How does a binder grip a surface where charged side chains crowd around a few greasy ones? That is the problem posed by this DUF6848 domain-containing protein from unclassified Bacillota, whose site mixes glutamates and lysines with the hydrophobic side chains and polar backbone of a β-strand.

Target sequence: MAEELKKDAGEKQQDVGQAQIEQWKARYGKVYALEGEELTVYCRKPGRAEMARFAKELQRDLYRASWNLLVACRLHPDVAVLQQISEEKPGVILSLAGELAELSGANTAFLSRAL

Starting nanobody: QVQLVESGGGLVQAGGSLRLSCAASGRTSSIKAAGWFRQAPGKEREIVGAILLRSGVTYYADSVRGRVTISRDYAQNTVYLQMNSLKPEDTAVYYCAADRRRIIDFDGVGIDFAYWGQGTQVTVSS

Predicted starting complex, target first:
């Protein structure tokens, strides 16, 4: 059962084709794959607006700031998949958002201080 | 502290095949992603392909898609680039890169990779 669930999640992430990645690169410029524990998130680089919102929200709620950053910049998978992970392993959302913020120059100490 | 050493470059005729190796030493357990890049004279460095080492998620640039494969030998801390159906335009210095983060950077210049090898020359004669 656990192996089947991992296989299904891996197969979904493997279904992102190279043509889709090239389309995202053409539209957004910088595109990344971030490997989480049980999924890979494809995302664009956070821009100035996303980072400003993140910094503002971080003062009040680290988890909501992290969630909003990740959802805003994700290209794949669907938000519903992220919601399922958030319910089962919420720390994965914090970790992925931290990696995402670092792509635009945020220091991980920034997140540690907010905690 | 990770050191990367490429090998396997050389002169090969068009249509031929070549396998590049990237041997990692030092704190190799910290490496979570690897990539191959190339730079032809007068051109910017570009991605050839990348792999997330735990999941096996790969990316290959459109210019080489279908002709290259990235693989890993965990026992030898080595990442390979198999190149087939080589063309003169594949002539370049090929670089191995690695990072501690579980990230592939698809932008083609590889600015986010922390560790780089010194490169190995591949020359494809017409």
């Amino acid at each position: 059962m656990a192996e089947e669930l991992k296989k299904d999640a891996g197969e979904k992430q493997q279904d992102v084709g190279q043509a889709q990645i090239e389309q995202w690169k053409a539209r957004y410029g910088k595109v990344y794959a971030l490997e989480g524990e049980e999924l890979t998130v494809y995302c664009r680089k956070p821009g100035r607006a996303e980072m400003a919102r993140f910094a503002k929200e971080l003062q009040r709620d680290l988890y909501r700031a992290s969630w909003n950053l990740l959802v805003a910049c994700r290209l794949h998978p669907d938000v519903a998949v992220l919601q399922q992970i958030s319910e089962e392993k919420p720390g994965v959302i914090l970790s992925l958002a931290g990696e995402l913020a670092e792509l635009s120059g945020a220091n991980t100490a920034f997140l540690s201080r907010a905690l | 502290q990770v050191q990367l050493v490429e090998s396997g470059g050389g002169l090969v005729q068009a249509g031929g095949s070549l396998r590049l190796s990237c041997a990692a030493s030092g704190r190799t357990s910290s490496i979570k992603a690897a990539g191959w890049f190339r730079q032809a004279p007068g051109k910017e460095r570009e991605i050839v392909g990348a792999i997330l080492l735990r999941s096996g998620v790969t990316y290959y640039a459109d210019s080489v898609r279908g002709r290259v494969t990235i693989s890993r030998d965990y026992a030898q801390n080595t990442v390979y680039l198999q190149m087939n159906s080589l063309k003169p335009e594949d002539t370049a210095v090929y670089y191995c890169a690695a990072d501690r983060r579980r990230i592939i950077d698809f932008d083609g210049v590889g600015i986010d990779f922390a560790y780089w090898g010194q490169g190995t020359q591949v020359t494809v004669s017409s």

All structures here are predicted, and the effect of each replacement is computed from them rather than measured. Numbering is sequential along each chain, not by an antibody scheme.

At the start, the nanobody's CDR3 loop pairs with the target strand from Val31 to Glu35, while CDR2 gathers around that same Glu35. Each round modifies the template, the best design so far, which stays unchanged unless a variant beats it.

What does F106V, in CDR3, do to the starting design?

Result: Predicted affinity is far lower, and the variant has no reliable pose. Binder Phe106 rests against target Ile21, Lys25, Val31, Tyr32, Ala33 and Tyr42, a surface that valine is probably too small to cover.

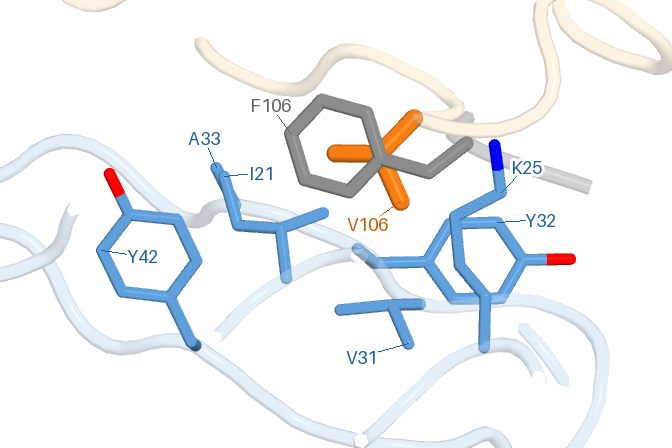
F106V is shown with the old side chain gray, the new one orange, and target residues including Ile21, Tyr32 and Tyr42 blue. The close-ups each come from a single predicted structure, whose polar contacts are dashed; the text counts only contacts that most of the models share.

What about V57I in CDR2 with D107N in CDR3?

Result: Predicted affinity increases, and both replacements enter the template. Binder Ile57 packs against target Thr40, which valine only grazed. Binder Asn107 gives up aspartate's salt bridge to target Lys30, but still lies against it and hydrogen-bonds to the target backbone at Gly29 and Val31. An amide can donate such bonds, unlike a carboxylate. The pose also shifts and binder Tyr59 loses its contacts, so the credit cannot be assigned.

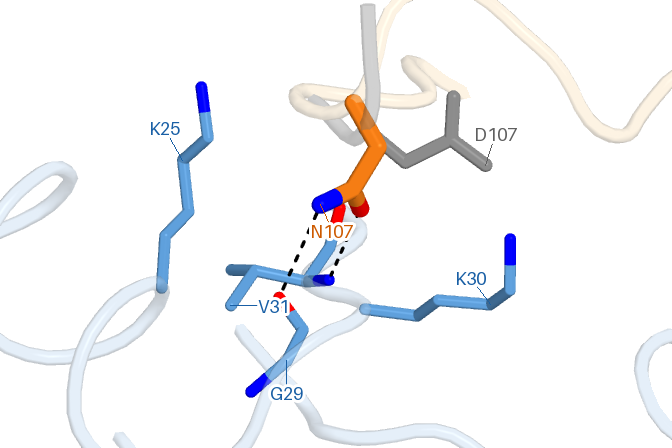
D107N is shown beside target Gly29, Lys30 and Val31.

How do L52K in CDR2 and D105Y in CDR3 fare together?

Result: The modelled interaction gets much weaker, with no dependable placement. Binder Leu52 lies against target Glu35, and binder Asp105 against target Tyr32. Lysine offers a complementary charge and tyrosine a ring, but either may fit the space poorly.

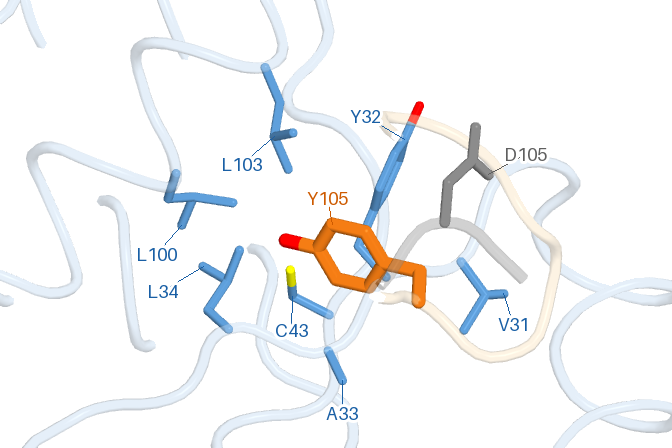
D105Y is overlaid on the template's pose near target Tyr32, Leu34 and Leu103.

What happens with R102L, in CDR3?

Result: Predicted affinity decreases sharply, and the pose becomes uncertain. Binder Arg102 meets target Glu35 through a backbone hydrogen bond, packing and a salt bridge. Leucine lacks the charge and reach that plausibly suit this acidic neighbour.

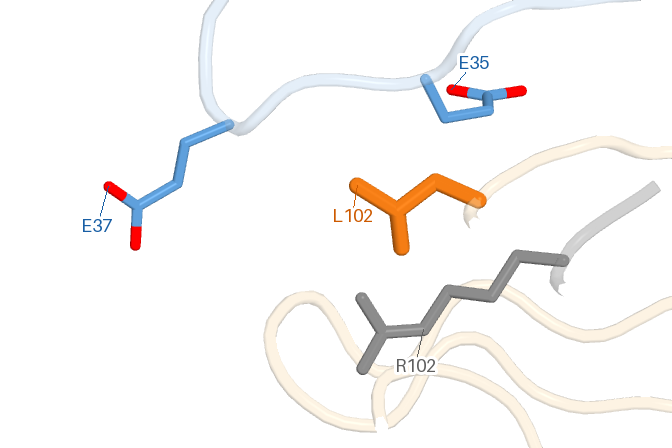
R102L is shown with target Glu35 and Glu37.

How does CDR3 respond to R101W with F106L?

Result: The pair is predicted to be very harmful, and no trustworthy complex emerges. Binder Arg101 only brushes target Glu99 and Glu102, whereas binder Phe106 packs extensively. Losing the ring is the likelier cause, though tryptophan may contribute.

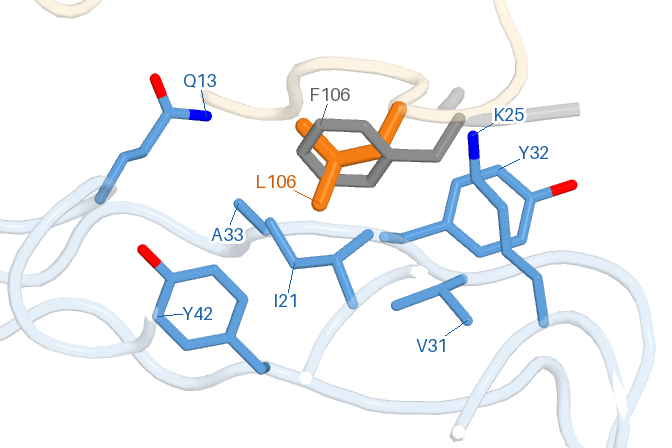
F106L is shown among target Ile21, Val31, Tyr32 and Tyr42.

And if F106L comes with N107D?

Result: Predicted affinity is again far lower, without a settled pose. The binder loses both its ring and the amide that bonds to the target backbone. Since the starting design accommodates Asp107, suspicion falls mainly on leucine.

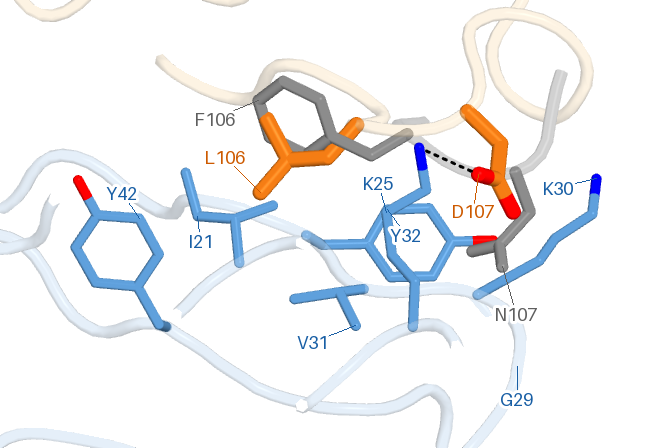
F106L and N107D appear with target Ile21, Lys30, Val31 and Tyr42.

What follows from S55D, in CDR2?

Result: The modelled interaction becomes far weaker and its geometry unclear. Binder Ser55 hydrogen-bonds to target Glu35 through both backbone and side chain. Aspartate probably substitutes charge repulsion for the hydroxyl's bond.

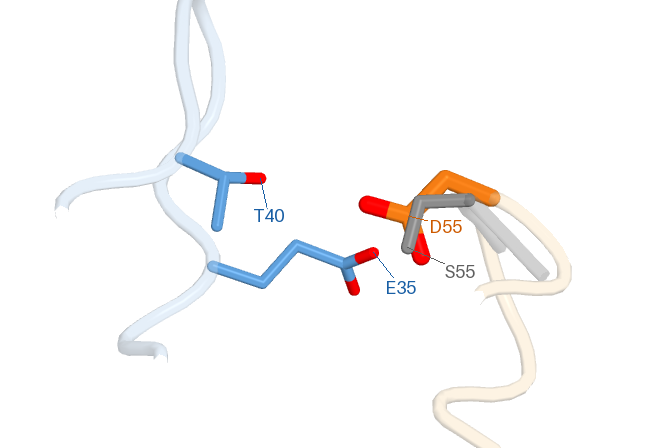
S55D is overlaid on the template's pose beside target Glu35 and Thr40.

What do the aromatic replacements I57Y and I104W bring?

Result: Predicted affinity decreases greatly, and the binder cannot be placed with confidence. Its Ile57 contacts target Thr40, and its Ile104, in CDR3, pairs backbone to backbone with target Ala33. Either large ring might disturb that fit.

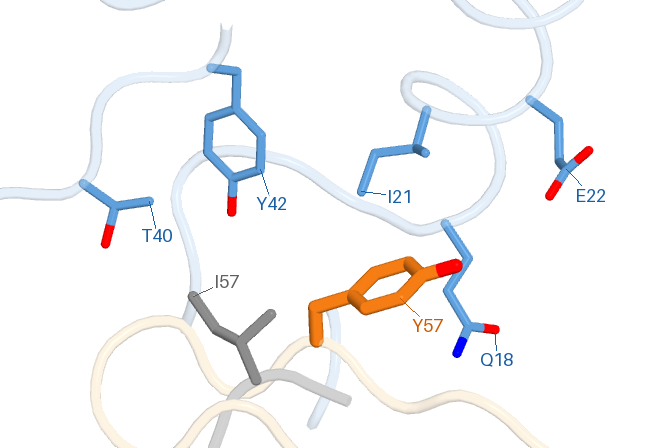
I57Y is shown near target Ile21, Thr40 and Tyr42.

What if R102L is combined with F106D?

Result: This round is predicted to be severely harmful, leaving no credible pose. R102L is already costly alone, and binder Asp106 would add a charge facing target Ile21, Val31 and Tyr42, where shedding water is probably expensive.

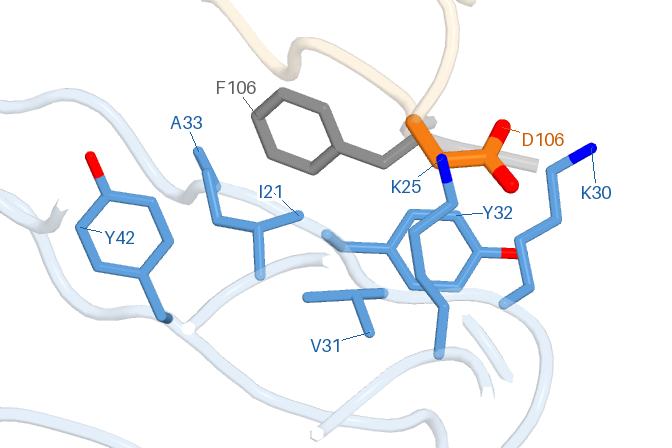
F106D is shown with target Ile21, Val31 and Tyr42.

How about I104E with N107G?

Result: Predicted affinity is much lower, and the arrangement is unresolved. Glutamate brings a charge to where the binder pairs with target Ala33, while glycine removes the side chain touching target Lys30. Either could be responsible.

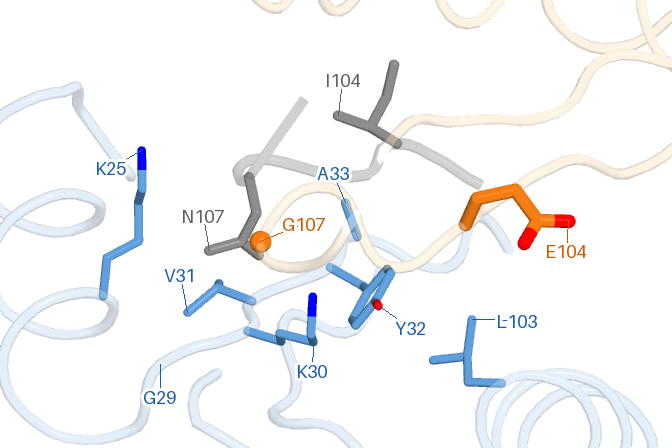
N107G and I104E are overlaid on the template's pose near target Gly29, Lys30 and Ala33.

What does I104L do alone?

Result: The modelled interaction gets stronger, and Leu104 joins the template. Both isomers make the same backbone hydrogen bond with target Ala33, so the contacts do not explain the gain.

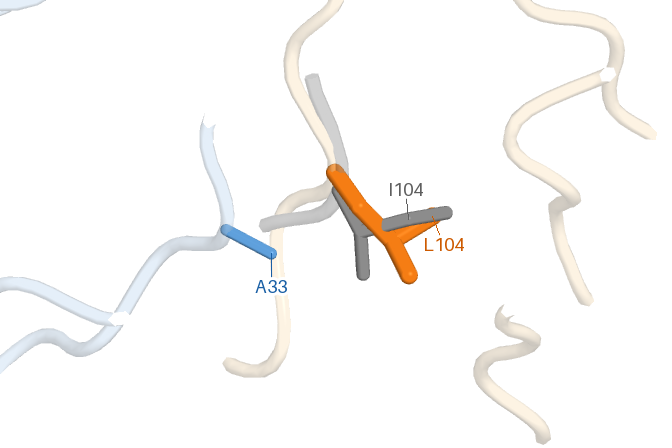
I104L is shown beside target Ala33.

What comes of L104I with F106I?

Result: Predicted affinity decreases steeply, with no reliable pose. Binder Ile104 merely restores the previous template, which docks well, so this points to F106I. Isoleucine is hydrophobic, but apparently cannot reproduce the flat ring's packing.

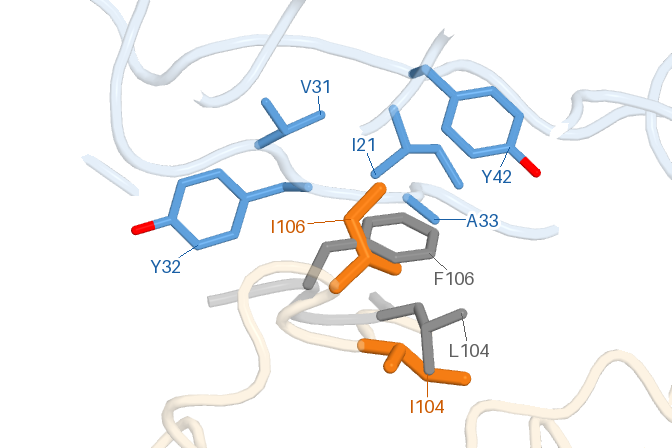
F106I and L104I appear with target Ile21, Tyr32, Ala33 and Tyr42.

How do R100M and L104G, both in CDR3, perform?

Result: They are predicted to be very harmful, and the complex is left in doubt. Binder Arg100 has no steady target contact, though it may support the loop. Glycine's flexibility could loosen the backbone pairing with target Ala33, but the two effects cannot be separated.

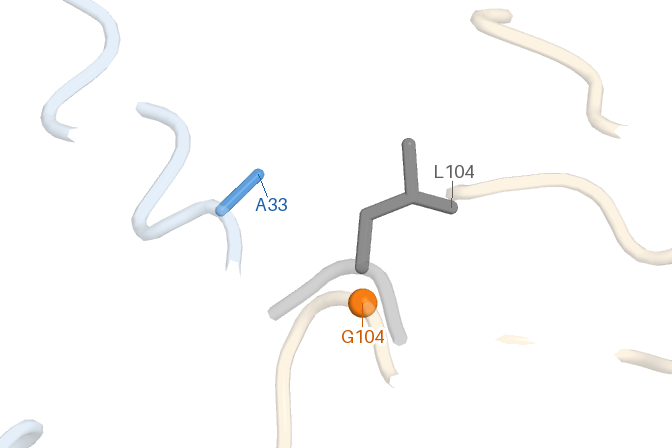
L104G is shown next to target Ala33.

What about K32R in CDR1 with L53G in CDR2?

Result: Predicted affinity is essentially unchanged, and neither replacement is kept. Both binder positions only skim target Glu35, before and after, which may explain their tolerance. Binder Ile57 gains contact with target Tyr42, to no evident benefit.

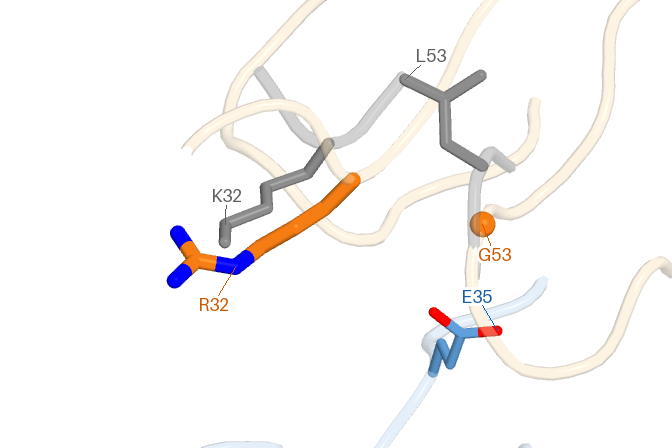
K32R and L53G are shown with target Glu35.

And L53Y with N107E?

Result: The modelled interaction is far weaker, with no clear docking. Glutamate might seem to suit target Lys30, but it cannot donate the hydrogen bond that binder Asn107 makes to the backbone of target Val31. Tyrosine's bulk near target Glu35 may also matter.

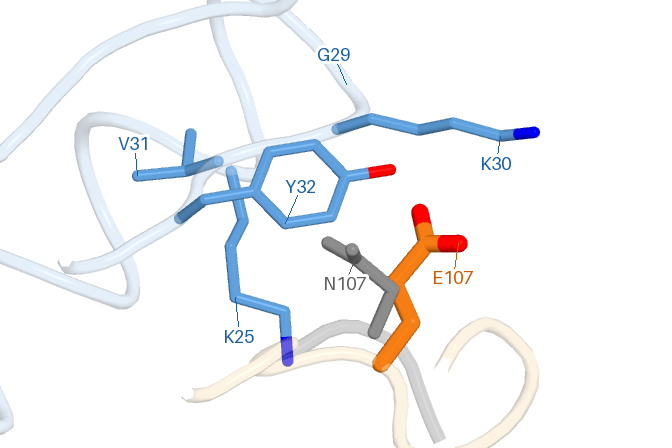
N107E is shown near target Gly29, Lys30 and Val31.

What is the effect of I57S with N107D?

Result: Predicted affinity is much lower, and no pose is convincing. Serine offers target Thr40 little to pack against, and aspartate lacks the donor for target Val31. Both losses may contribute.

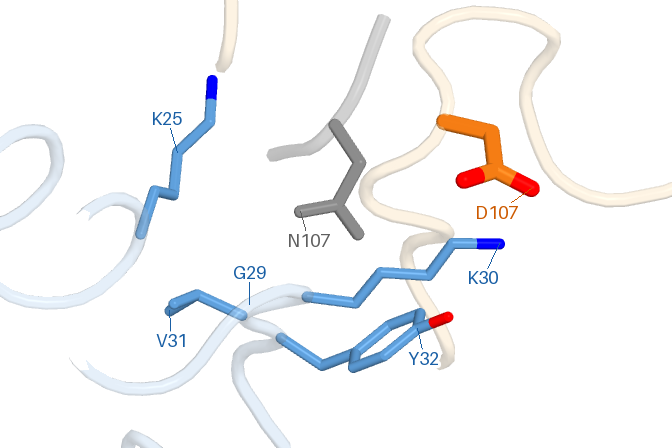
N107D is overlaid on the template's pose beside target Gly29, Lys30 and Val31.

How do the CDR3 neighbours I103A and L104F fare?

Result: The pair is predicted to be highly harmful, with the binder's position uncertain. Its Ile103 nestles against target Tyr32, Leu34 and Leu103. Alanine probably leaves that hydrophobic patch uncovered, though the added ring could also interfere.

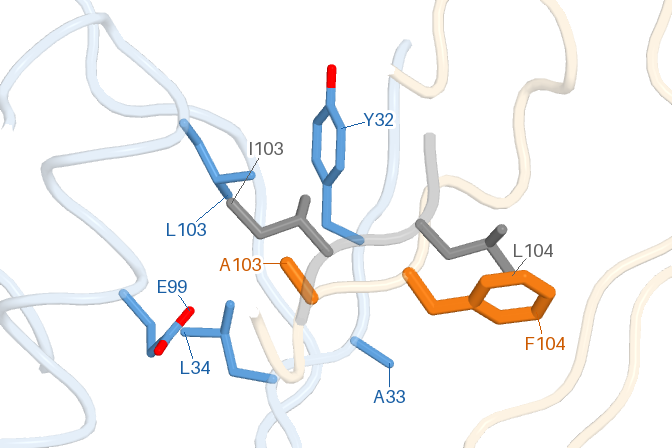
I103A and L104F appear with target Tyr32, Ala33, Leu34 and Leu103.

What do I103V and F113Y, also in CDR3, produce?

Result: Predicted affinity is higher, and both enter the template. Binder Val103 keeps target Tyr32 and Leu34 but no longer reaches target Leu103, while binder position 113 makes no steady contact with either ring. The contacts leave the gain unexplained, and neither replacement can claim it alone.

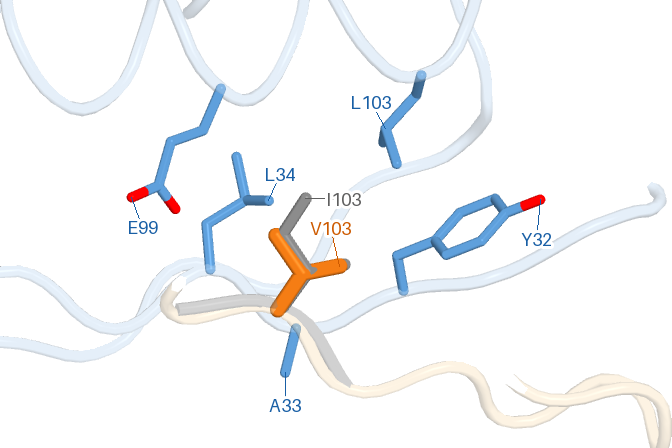
I103V is shown with target Tyr32, Leu34 and Leu103.

The best design therefore carries V57I, I103V, I104L, D107N and F113Y. Its interface is confidently modelled, and its predicted affinity is far higher than at the start.

Final sequence: QVQLVESGGGLVQAGGSLRLSCAASGRTSSIKAAGWFRQAPGKEREIVGAILLRSGITYYADSVRGRVTISRDYAQNTVYLQMNSLKPEDTAVYYCAADRRRVLDFNGVGIDYAYWGQGTQVTVSS

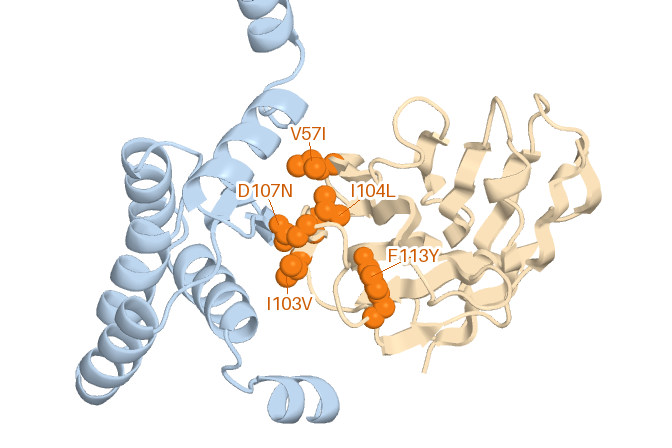
The final complex shows the target in pale blue and the binder in pale orange, with side chains that differ from the start as orange spheres.

What, then, does this target want? The predictions favor a CDR3 whose backbone at positions 102, 104 and 106 pairs with target Glu35, Ala33 and Val31. On the binder, they favor the ring of Phe106, a branched hydrophobic residue at 103, leucine at 104 and a neutral hydrogen-bond donor at 107. Target Glu35 is best met by binder Arg102, Ser55 and Leu52, and target Thr40 by binder Ile57.

They disfavor an aliphatic residue at binder position 106, an acid at 55 and leucine at 102. Less certainly, because these replacements come in pairs, they also argue against an acid at 107, against serine or tyrosine at 57, and against aromatic residues, glutamate or glycine at 104.